A histidine stands on one helix of the target site, among alanines, lysines and arginines, shortly before the chain turns through a loop into another helix bearing leucines and charged side chains. The target was a tetratricopeptide TPR_2 repeat protein from Thiomonas, possibly one domain of it, and the binder was an antibody Fv. All structures and binding outcomes here were inferred by computation, with nothing measured.

Target sequence: MTPTPPKTRRQFEADAQKAHFARIRHVSKTCNDDLALRAKLLARCAELYREDLARAEADYRKQQSEAGQR

Starting Fv: VH: EVQLVESGGGLVQPGGSLRLSCVASGLTFNNYAVSWVRQAPGKGLEWVSAIDEDGGSTYYSDSVKGRFTISRDSSMNTLYLQMDSLRVEDTAVYFCARGLGSLPYDYYPPAIGFDYWGQGTLVTVSS VL: QSVVTQPPSVSAAPGQKVTISCSGGSFGSRSYGVSWYQQLPGTAPKLLIYDNKIQLSGIPDRFSGSKSGTSATLDITGLQTGDEADYYCGTWDDSLSAGVFGGGTKLTVL

In silico complex, binder last:
């Protein structure tokens, strides 16, 4: 039995990408009768995605630091 | 013209029943959770009940649980509230409201972001 | 059980600024977005702010929202007499499986 290998940067990003897709799908199903609001909500989705990616990067760097890399 | 129109309010004695309806025109309830929100005379807003976009889940405030039943008819763009065992404290204007839902993460609770409201229907429970 | 608290009233002169707060102990580690509603006398509520800070179409820029920690705020600048209304915050409470509103804030423009 071997230990689980360290996660790649892309593997840390996977949850952020899932959340982003789910938010985009939700906005796409709603707000069809208010295009200005829909545009604001899509911009908000982009903000949330950037925040989630920043968290994923922090988690990746924490793994690398604990493994003695850097 | 875009509007939500509630009906079915009136005067009823304690222990009685009423059925409220809300019909959307110029907009759709499809893909939206919808709620009933009430306001007693001179008081604040109180959320009462919600039903999710496909009718699979229903939610009730503790004050009405077991007495009120929410339902929807997607083909008629209509929301209903069956109110049984009415009490004096149920006296209020009842609004229907369509919810945008929430954007945080991976769960979309039904009773957030009420972007359209009806003008309300008055329910008076009095002996 | 969670309680969502608003000041019962605020007042200021025309042209001034007010801040209305909304706080609750049940905003958890994942807080749901806070919405703000204006209710003019004798009318249905109107959504001003969605998801803490998103202004609805047709809402003037002088209405703005923010959220920090367990508290959310609605700021109204350039007050006008037509802003006299009751203001409510609203969100979802997972522990209750219920929508919740603050108790409301009466704004008076003097």
């Amino acid at each position: 039995m071997t230990p689980t290998p360290p996660k790649t940067r892309r593997q840390f990003e996977a949850d952020a990408q899932k959340a982003h897709f789910a938010r985009i799908r939700h906005v796409s199903k709603t707000c069809n009768d208010d295009l200005a609001l829909r545009a604001k909500l899509l911009a908000r989705c982009a903000e949330l995605y950037r925040e989630d990616l920043a968290r994923a990067e922090a988690d990746y760097r924490k793994q690398q630091s604990e493994a003695g890399q850097r | 013209e875009v509007q939500l129109v509630e009906s079915g309010g009136g005067l009823v004695q304690p222990g009685g029943s009423l059925r409220l309806s809300c019909v959307a025109s110029g907009l759709t309830f499809n893909n939206y959770a919808v709620s009933w929100v009430r306001q007693a005379p001179g008081k604040g807003l109180e959320w009462v009940s919600a039903i999710d976009e496909d009718g699979g889940s229903t939610y009730y405030s503790d004050s009405v649980k077991g007495r009120f039943t929410i339902s929807r008819d997607s083909s008629m763009n209509t929301l209903y509230l069956q109110m049984d065992s009415l009490r004096v404290e149920d006296t209020a204007v009842y609004f229907c409201a369509r919810g945008l839902g929430s954007l945080p993460y991976d769960y979309y609770p039904p009773a957030i972001g009420f972007d359209y409201w009806g003008q309300g229907t008055l329910v008076t429970v009095s002996s | 059980q969670s309680v969502v608290t608003q000041p019962p009233s605020v007042s200021a002169a025309p042209g001034q600024k007010v801040t209305i707060s909304c706080s609750g102990g049940s905003f958890g580690s994942r807080s749901y977005g806070v919405s703000w509603y204006q209710q003019l006398p004798g009318t249905a509520p109107k959504l001003l702010i969605y998801d803490n800070k998103i202004q609805l179409s047709g809402i003037p820029d002088r209405f703005s929202g923010s959220k920090s920690g367990t508290s959310a705020t609605l700021d109204i600048t350039g007050l006008q007499t037509g802003d006299e209304a009751d203001y409510y915050c609203g969100t979802w409470d997972d522990s209750l499986s219920a929508g919740v509103f603050g108790g409301g804030t009466k704004l008076t423009v003097l």

Numbering runs sequentially along each chain. Binder residues carry VH or VL, and all others belong to the target.

At the start, VH Asn31 and VH Tyr32 in CDR-H1 rested on Lys29 and Thr30, while CDR-H3 reached Ala22, Arg23, His26, Asp33, Leu41 and Arg44. CDR-L2 ran from Asp34 along the helix to Glu47.

Trial 1 made VH p.Tyr32Ser, which was expected to be a stronger binder than the start. The tyrosine had packed on Thr30, whereas serine made no lasting contact. However, VH Arg98 gained a hydrogen bond to the Thr30 backbone, and VH Tyr116 gained one to Asp33. Removing the ring may have let these neighbours approach the target loop. This became the best design so far.

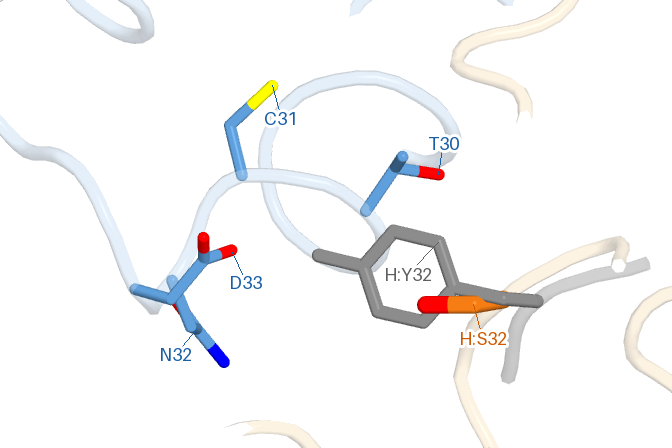
VH p.Tyr32Ser near Thr30, Cys31, Asn32 and Asp33, with the old side chain gray, the new one orange and target residues blue. Only one of the repeated predictions is pictured each time, with dashes for its possible hydrogen bonds; the text counts only contacts that most of the models share.

Trial 2, VH p.Arg98Phe in CDR-H3, was predicted to destabilize the complex severely. Arginine had supplied the bond to the Thr30 backbone and a salt bridge to Asp33, and a phenyl ring can form neither. The variant could not be placed reliably on the target and was dropped.

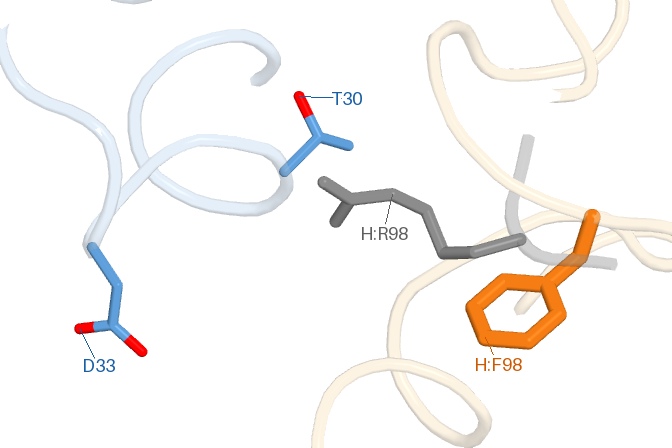
VH p.Arg98Phe with Thr30 and Asp33.

Trial 3 paired VH p.Arg98Asn with VH p.Leu103Val and came out far behind in the prediction. Asparagine lacks arginine's charge and reach. VH Leu103 had packed on Leu41 and Arg44, which a shorter valine might struggle to do, and its backbone had bonded to Arg23. No credible binding arrangement emerged, and either edit could have been responsible. Neither was kept.

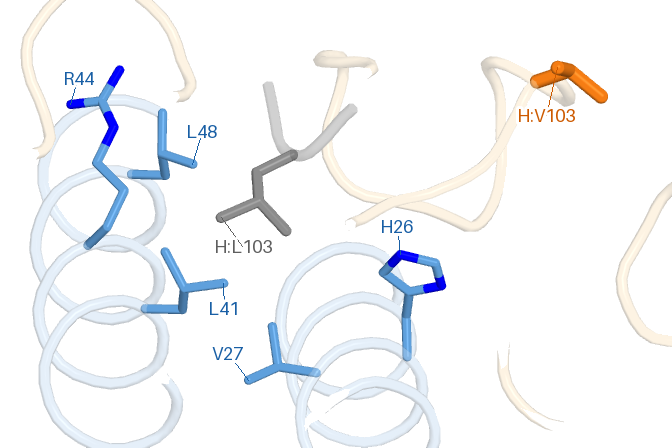
VH p.Leu103Val overlaid on the earlier pose, near His26, Val27, Leu41, Arg44 and Leu48.

Trial 4 combined VH p.Glu53Ile in CDR-H2 with VH p.Gly99Phe in CDR-H3, giving a much poorer predicted binder. The glutamate had only grazed His26 and Lys29, and the glycine had no regular target partner, so lost contacts explained little. Removing an acid near a lysine, or crowding the loop with a ring, might account for the unresolved pose. Both edits were discarded.

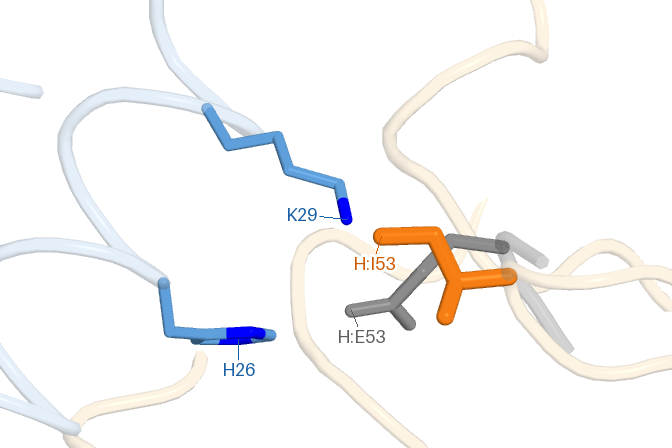
VH p.Glu53Ile superimposed on the earlier pose, beside His26 and Lys29.

Trial 5 introduced VH p.Tyr108Phe and VL p.Ile54Val, a pair computed to be favorable. VH Tyr108 had packed on His26 and hydrogen-bonded to the backbone of Ala22 and Arg23. Phenylalanine, lacking the hydroxyl, packed on all of them instead. In CDR-L2, valine kept isoleucine's contact with Arg44 but not those with Lys40 and Leu41. The bond from VH Tyr116 to Asp33 also disappeared. Better seating of the ring may have outweighed these losses, though the edits were not separated. Both were carried forward.

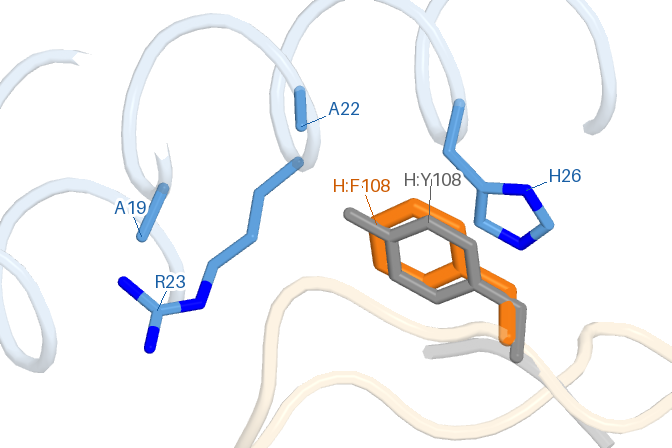
VH p.Tyr108Phe against Ala19, Ala22, Arg23 and His26.

In trial 6, VH p.Arg98Leu was expected to be a far weaker binder than the best design so far. Leucine's hydrocarbon side chain could not replace the hydrogen bond to the Thr30 backbone, and the model found no dependable placement for the Fv. Arginine stayed.

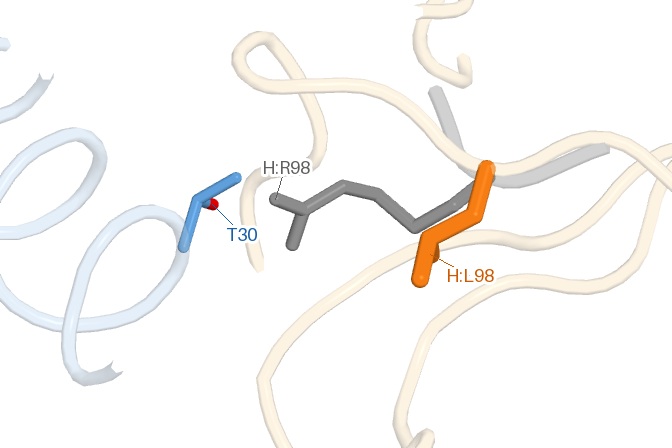
VH p.Arg98Leu laid over the earlier pose, next to Thr30.

Trial 7 brought together VH p.Ser32Tyr, VH p.Gly99Asn and VH p.Pro104Arg, and came out ahead in the prediction. The pose shifted. Where serine had only brushed Thr30, the restored tyrosine packed on it and bonded to the Cys31 backbone. Neither VH Asn99 nor VH Arg104 held a target contact, although the glycine had grazed Thr30 and the proline's backbone had bonded to Arg23. The bonds from VH Arg98 to Thr30 and VH Leu103 to Arg23 were lost too. In exchange, VH Ser102 settled on His26, and VH Tyr107 on Lys18 and Ala19.

Glycine and proline strongly influence backbone shape, so replacing them may have rearranged CDR-H3 into a pose that also accommodated the tyrosine. No edit could be credited alone, and all three entered the best design so far.

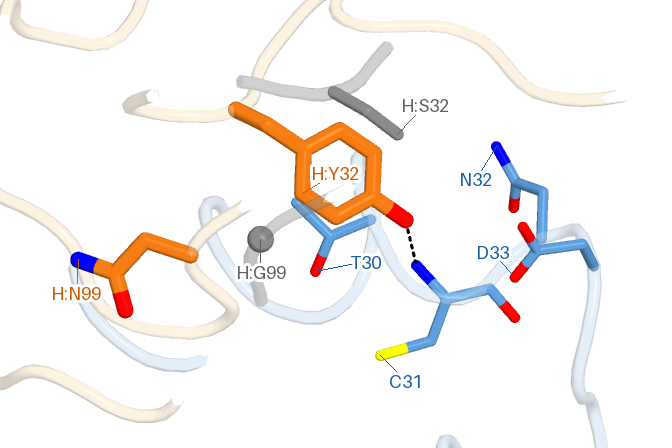
VH p.Ser32Tyr and VH p.Gly99Asn near Thr30, Cys31, Asn32 and Asp33.

Trial 8 made VH p.Tyr107Gln, VL p.Val54Ala and VL p.Ser57Glu, which together were computed to be highly unfavorable. In the shifted pose, VH Tyr107 had covered Lys18, Ala19 and Ala22, VL Val54 had lain on Lys40, Leu41 and Arg44, and VL Ser57 had bonded to Asp34. The edits removed nonpolar surface from both helix contacts and put an acid where it might repel Asp34. With no trustworthy pose to distinguish these effects, the set was dropped.

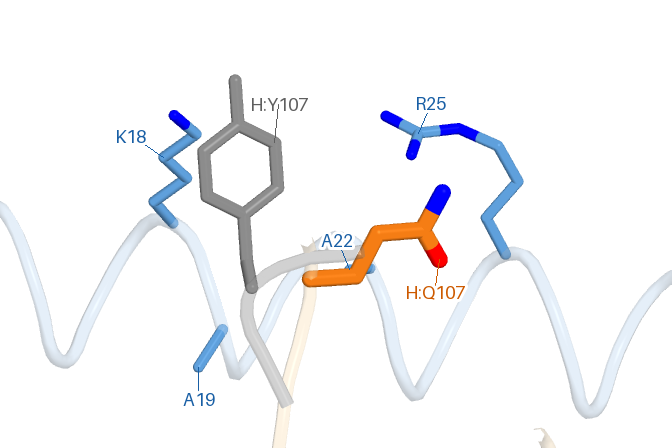
VH p.Tyr107Gln with Lys18, Ala19, Ala22 and Arg25.

Trial 9, VH p.Tyr32Gln with VH p.Phe108Leu, gave a poorer predicted binder. Glutamine still lay on Thr30 but missed the Cys31 backbone. Leucine kept Ala22 and Arg23 and touched Ala19 instead of His26, while VH Tyr107 lost Ala19 and Ala22. The two rings probably fitted this pose better than their replacements, and both were retained.

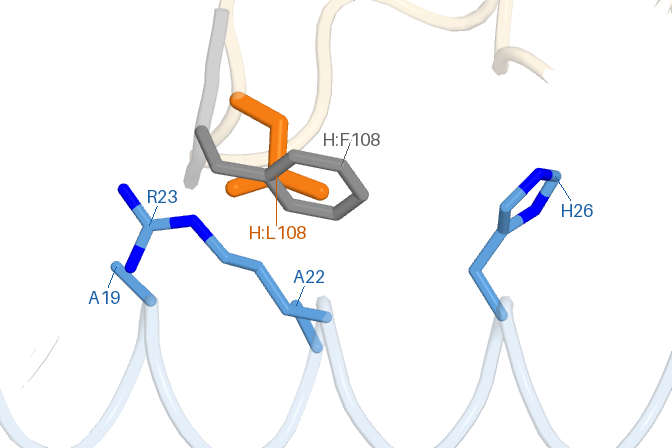
VH p.Phe108Leu alongside Ala19, Ala22, Arg23 and His26.

Trial 10 combined VH p.Glu53His, VH p.Phe108Tyr and VL p.Gln55Tyr, and fell far behind in the prediction. VH Glu53 had by now packed on His26, a contact histidine did not maintain. VH Tyr108 also left His26, touching Ala19, Ala22 and Arg23. VL Tyr55 preserved the backbone bond to Lys40, but VL Val54 lost Lys40 and VL Ser57 lost Asp34. The interface seemed to loosen on both chains, and none of the edits was kept.

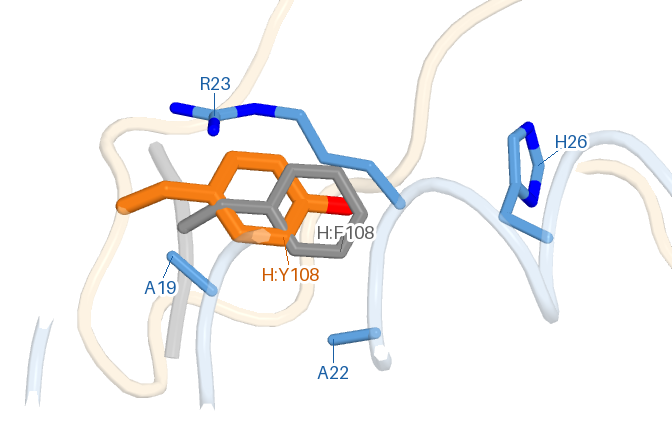
VH p.Phe108Tyr facing Ala19, Ala22, Arg23 and His26.

In trial 11, VH p.Arg98Val with VH p.Ser102Ala was predicted to destabilize the complex greatly. Alanine only skimmed His26, where serine had packed, and the pose moved. VH Tyr32 traded its Cys31 bond for one to Asp33, VH Glu53 reached Lys29, and VH Leu103 regained Arg23. Meanwhile VH Asn31 lost Lys29 and VH Tyr107 lost Lys18. Neither arginine nor valine at VH 98 held the target steadily, so any cost there was presumably indirect, perhaps through support for the base of CDR-H3. The pair was rejected.

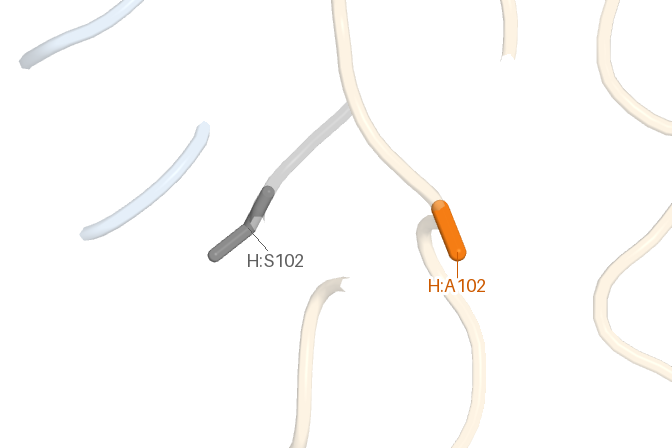
VH p.Ser102Ala with the old binder overlaid on the new pose and no target residue near enough to draw.

Trial 12 made VH p.Tyr116Asn and VL p.Val54Ile, leaving predicted binding essentially unchanged. VH 116 had no stable target contact before or after. Isoleucine kept Lys40 and Arg44 but missed Leu41, so its extra carbon brought no evident benefit. The best design so far stood.

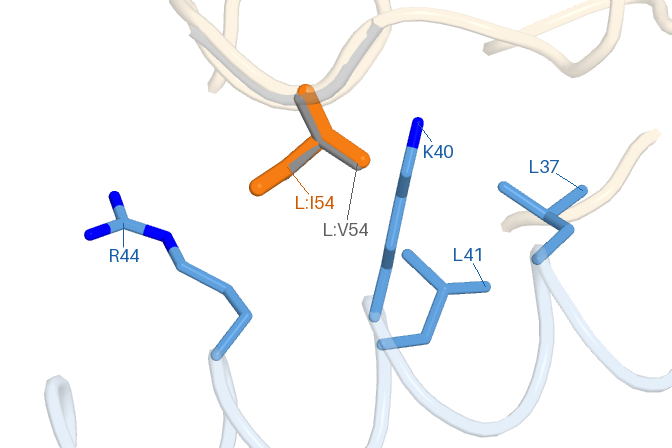
VL p.Val54Ile among Leu37, Lys40, Leu41 and Arg44.

Trial 13, VH p.Gly101Gln with VH p.Ser102Ala, was expected to be a much weaker binder. Glutamine packed on and hydrogen-bonded to His26, which glycine had scarcely reached. Yet VH Ala102 left His26, VH Leu100 lost its backbone bond to that histidine, and VH Tyr107 lost Lys18. VH Tyr32 switched its backbone partner from Cys31 to Thr30. The new contact apparently could not offset a disturbed loop, and the edits were set aside.

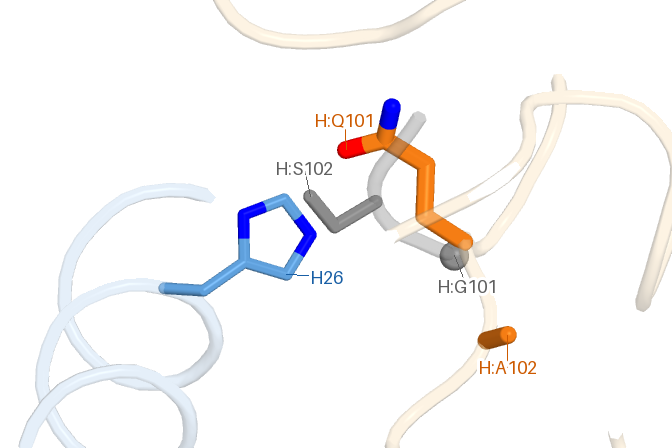
VH p.Gly101Gln and VH p.Ser102Ala around His26.

Trial 14 made VH p.Phe108Gly alone and was computed to be unfavorable. Packing on Ala22, Arg23 and His26 vanished with the ring. VH Tyr107 picked up His26 but gave up Lys18 and Ala19, suggesting that one ring could not cover the whole helix face. Phenylalanine was retained.

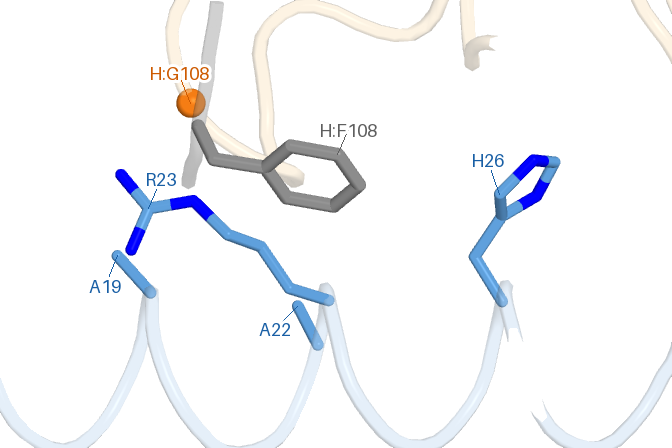
VH p.Phe108Gly near Ala19, Ala22, Arg23 and His26.

Trial 15, VH p.Asn31Asp, came out about level in the prediction. Aspartate packed on Lys29 as asparagine had, and no salt bridge appeared despite the opposite charges. The edit was not adopted.

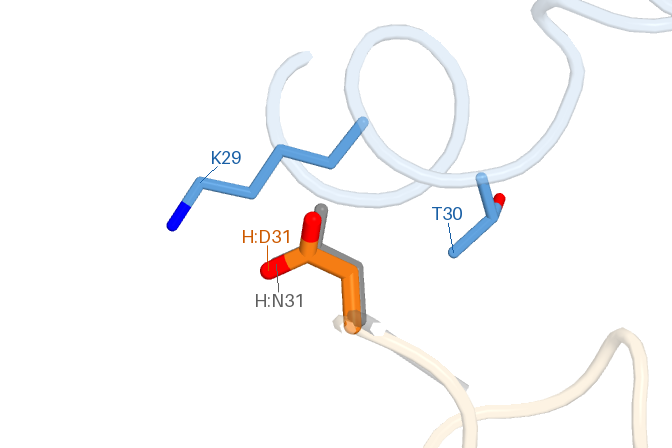
VH p.Asn31Asp beside Lys29 and Thr30.

The best design overall came from trial 7. It differed from the start by VH p.Gly99Asn, VH p.Pro104Arg, VH p.Tyr108Phe and VL p.Ile54Val, with VH 32 back to tyrosine. It was a far better predicted binder than the start, although its interface was modelled with only moderate confidence.

Final Fv: VH: EVQLVESGGGLVQPGGSLRLSCVASGLTFNNYAVSWVRQAPGKGLEWVSAIDEDGGSTYYSDSVKGRFTISRDSSMNTLYLQMDSLRVEDTAVYFCARNLGSLRYDYFPPAIGFDYWGQGTLVTVSS VL: QSVVTQPPSVSAAPGQKVTISCSGGSFGSRSYGVSWYQQLPGTAPKLLIYDNKVQLSGIPDRFSGSKSGTSATLDITGLQTGDEADYYCGTWDDSLSAGVFGGGTKLTVL

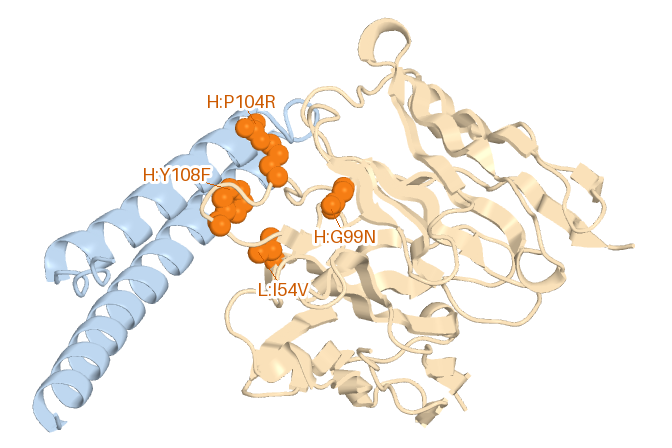
The whole final complex, with the target pale blue, the binder pale orange and side chains that differ from the start as orange spheres.

The predictions favored aromatic cover from Lys18 to His26, supplied by VH Tyr107 and VH Phe108. His26 was further enclosed by VH Glu53, VH Ser102 and the VH Leu100 backbone. At the target loop, the final pose used VH Tyr32 to pack on Thr30 and bond to Cys31, although serine had done better in the earlier pose.

On the other helix, the favored design set nonpolar side chains against Leu37 and Leu41: VH Leu100, VL Leu56, VL Tyr50 and VL Val54, where isoleucine also appeared acceptable. Polar partners surrounded these, with VL Asp51 pairing with Arg44, VL Lys53 with Glu47 despite lying near Arg44, the VL Gln55 backbone with Lys40, and VL Ser57 with Asp34.

The predictions argued most consistently against replacing VH Arg98, even once it had no steady target contact, and also against stripping the ring from VH 108. Changes to VH Glu53, VH Ser102 or VH Tyr107, and an acid facing Asp34, were disfavored too, but only in combination with other edits, so those cautions remained tentative.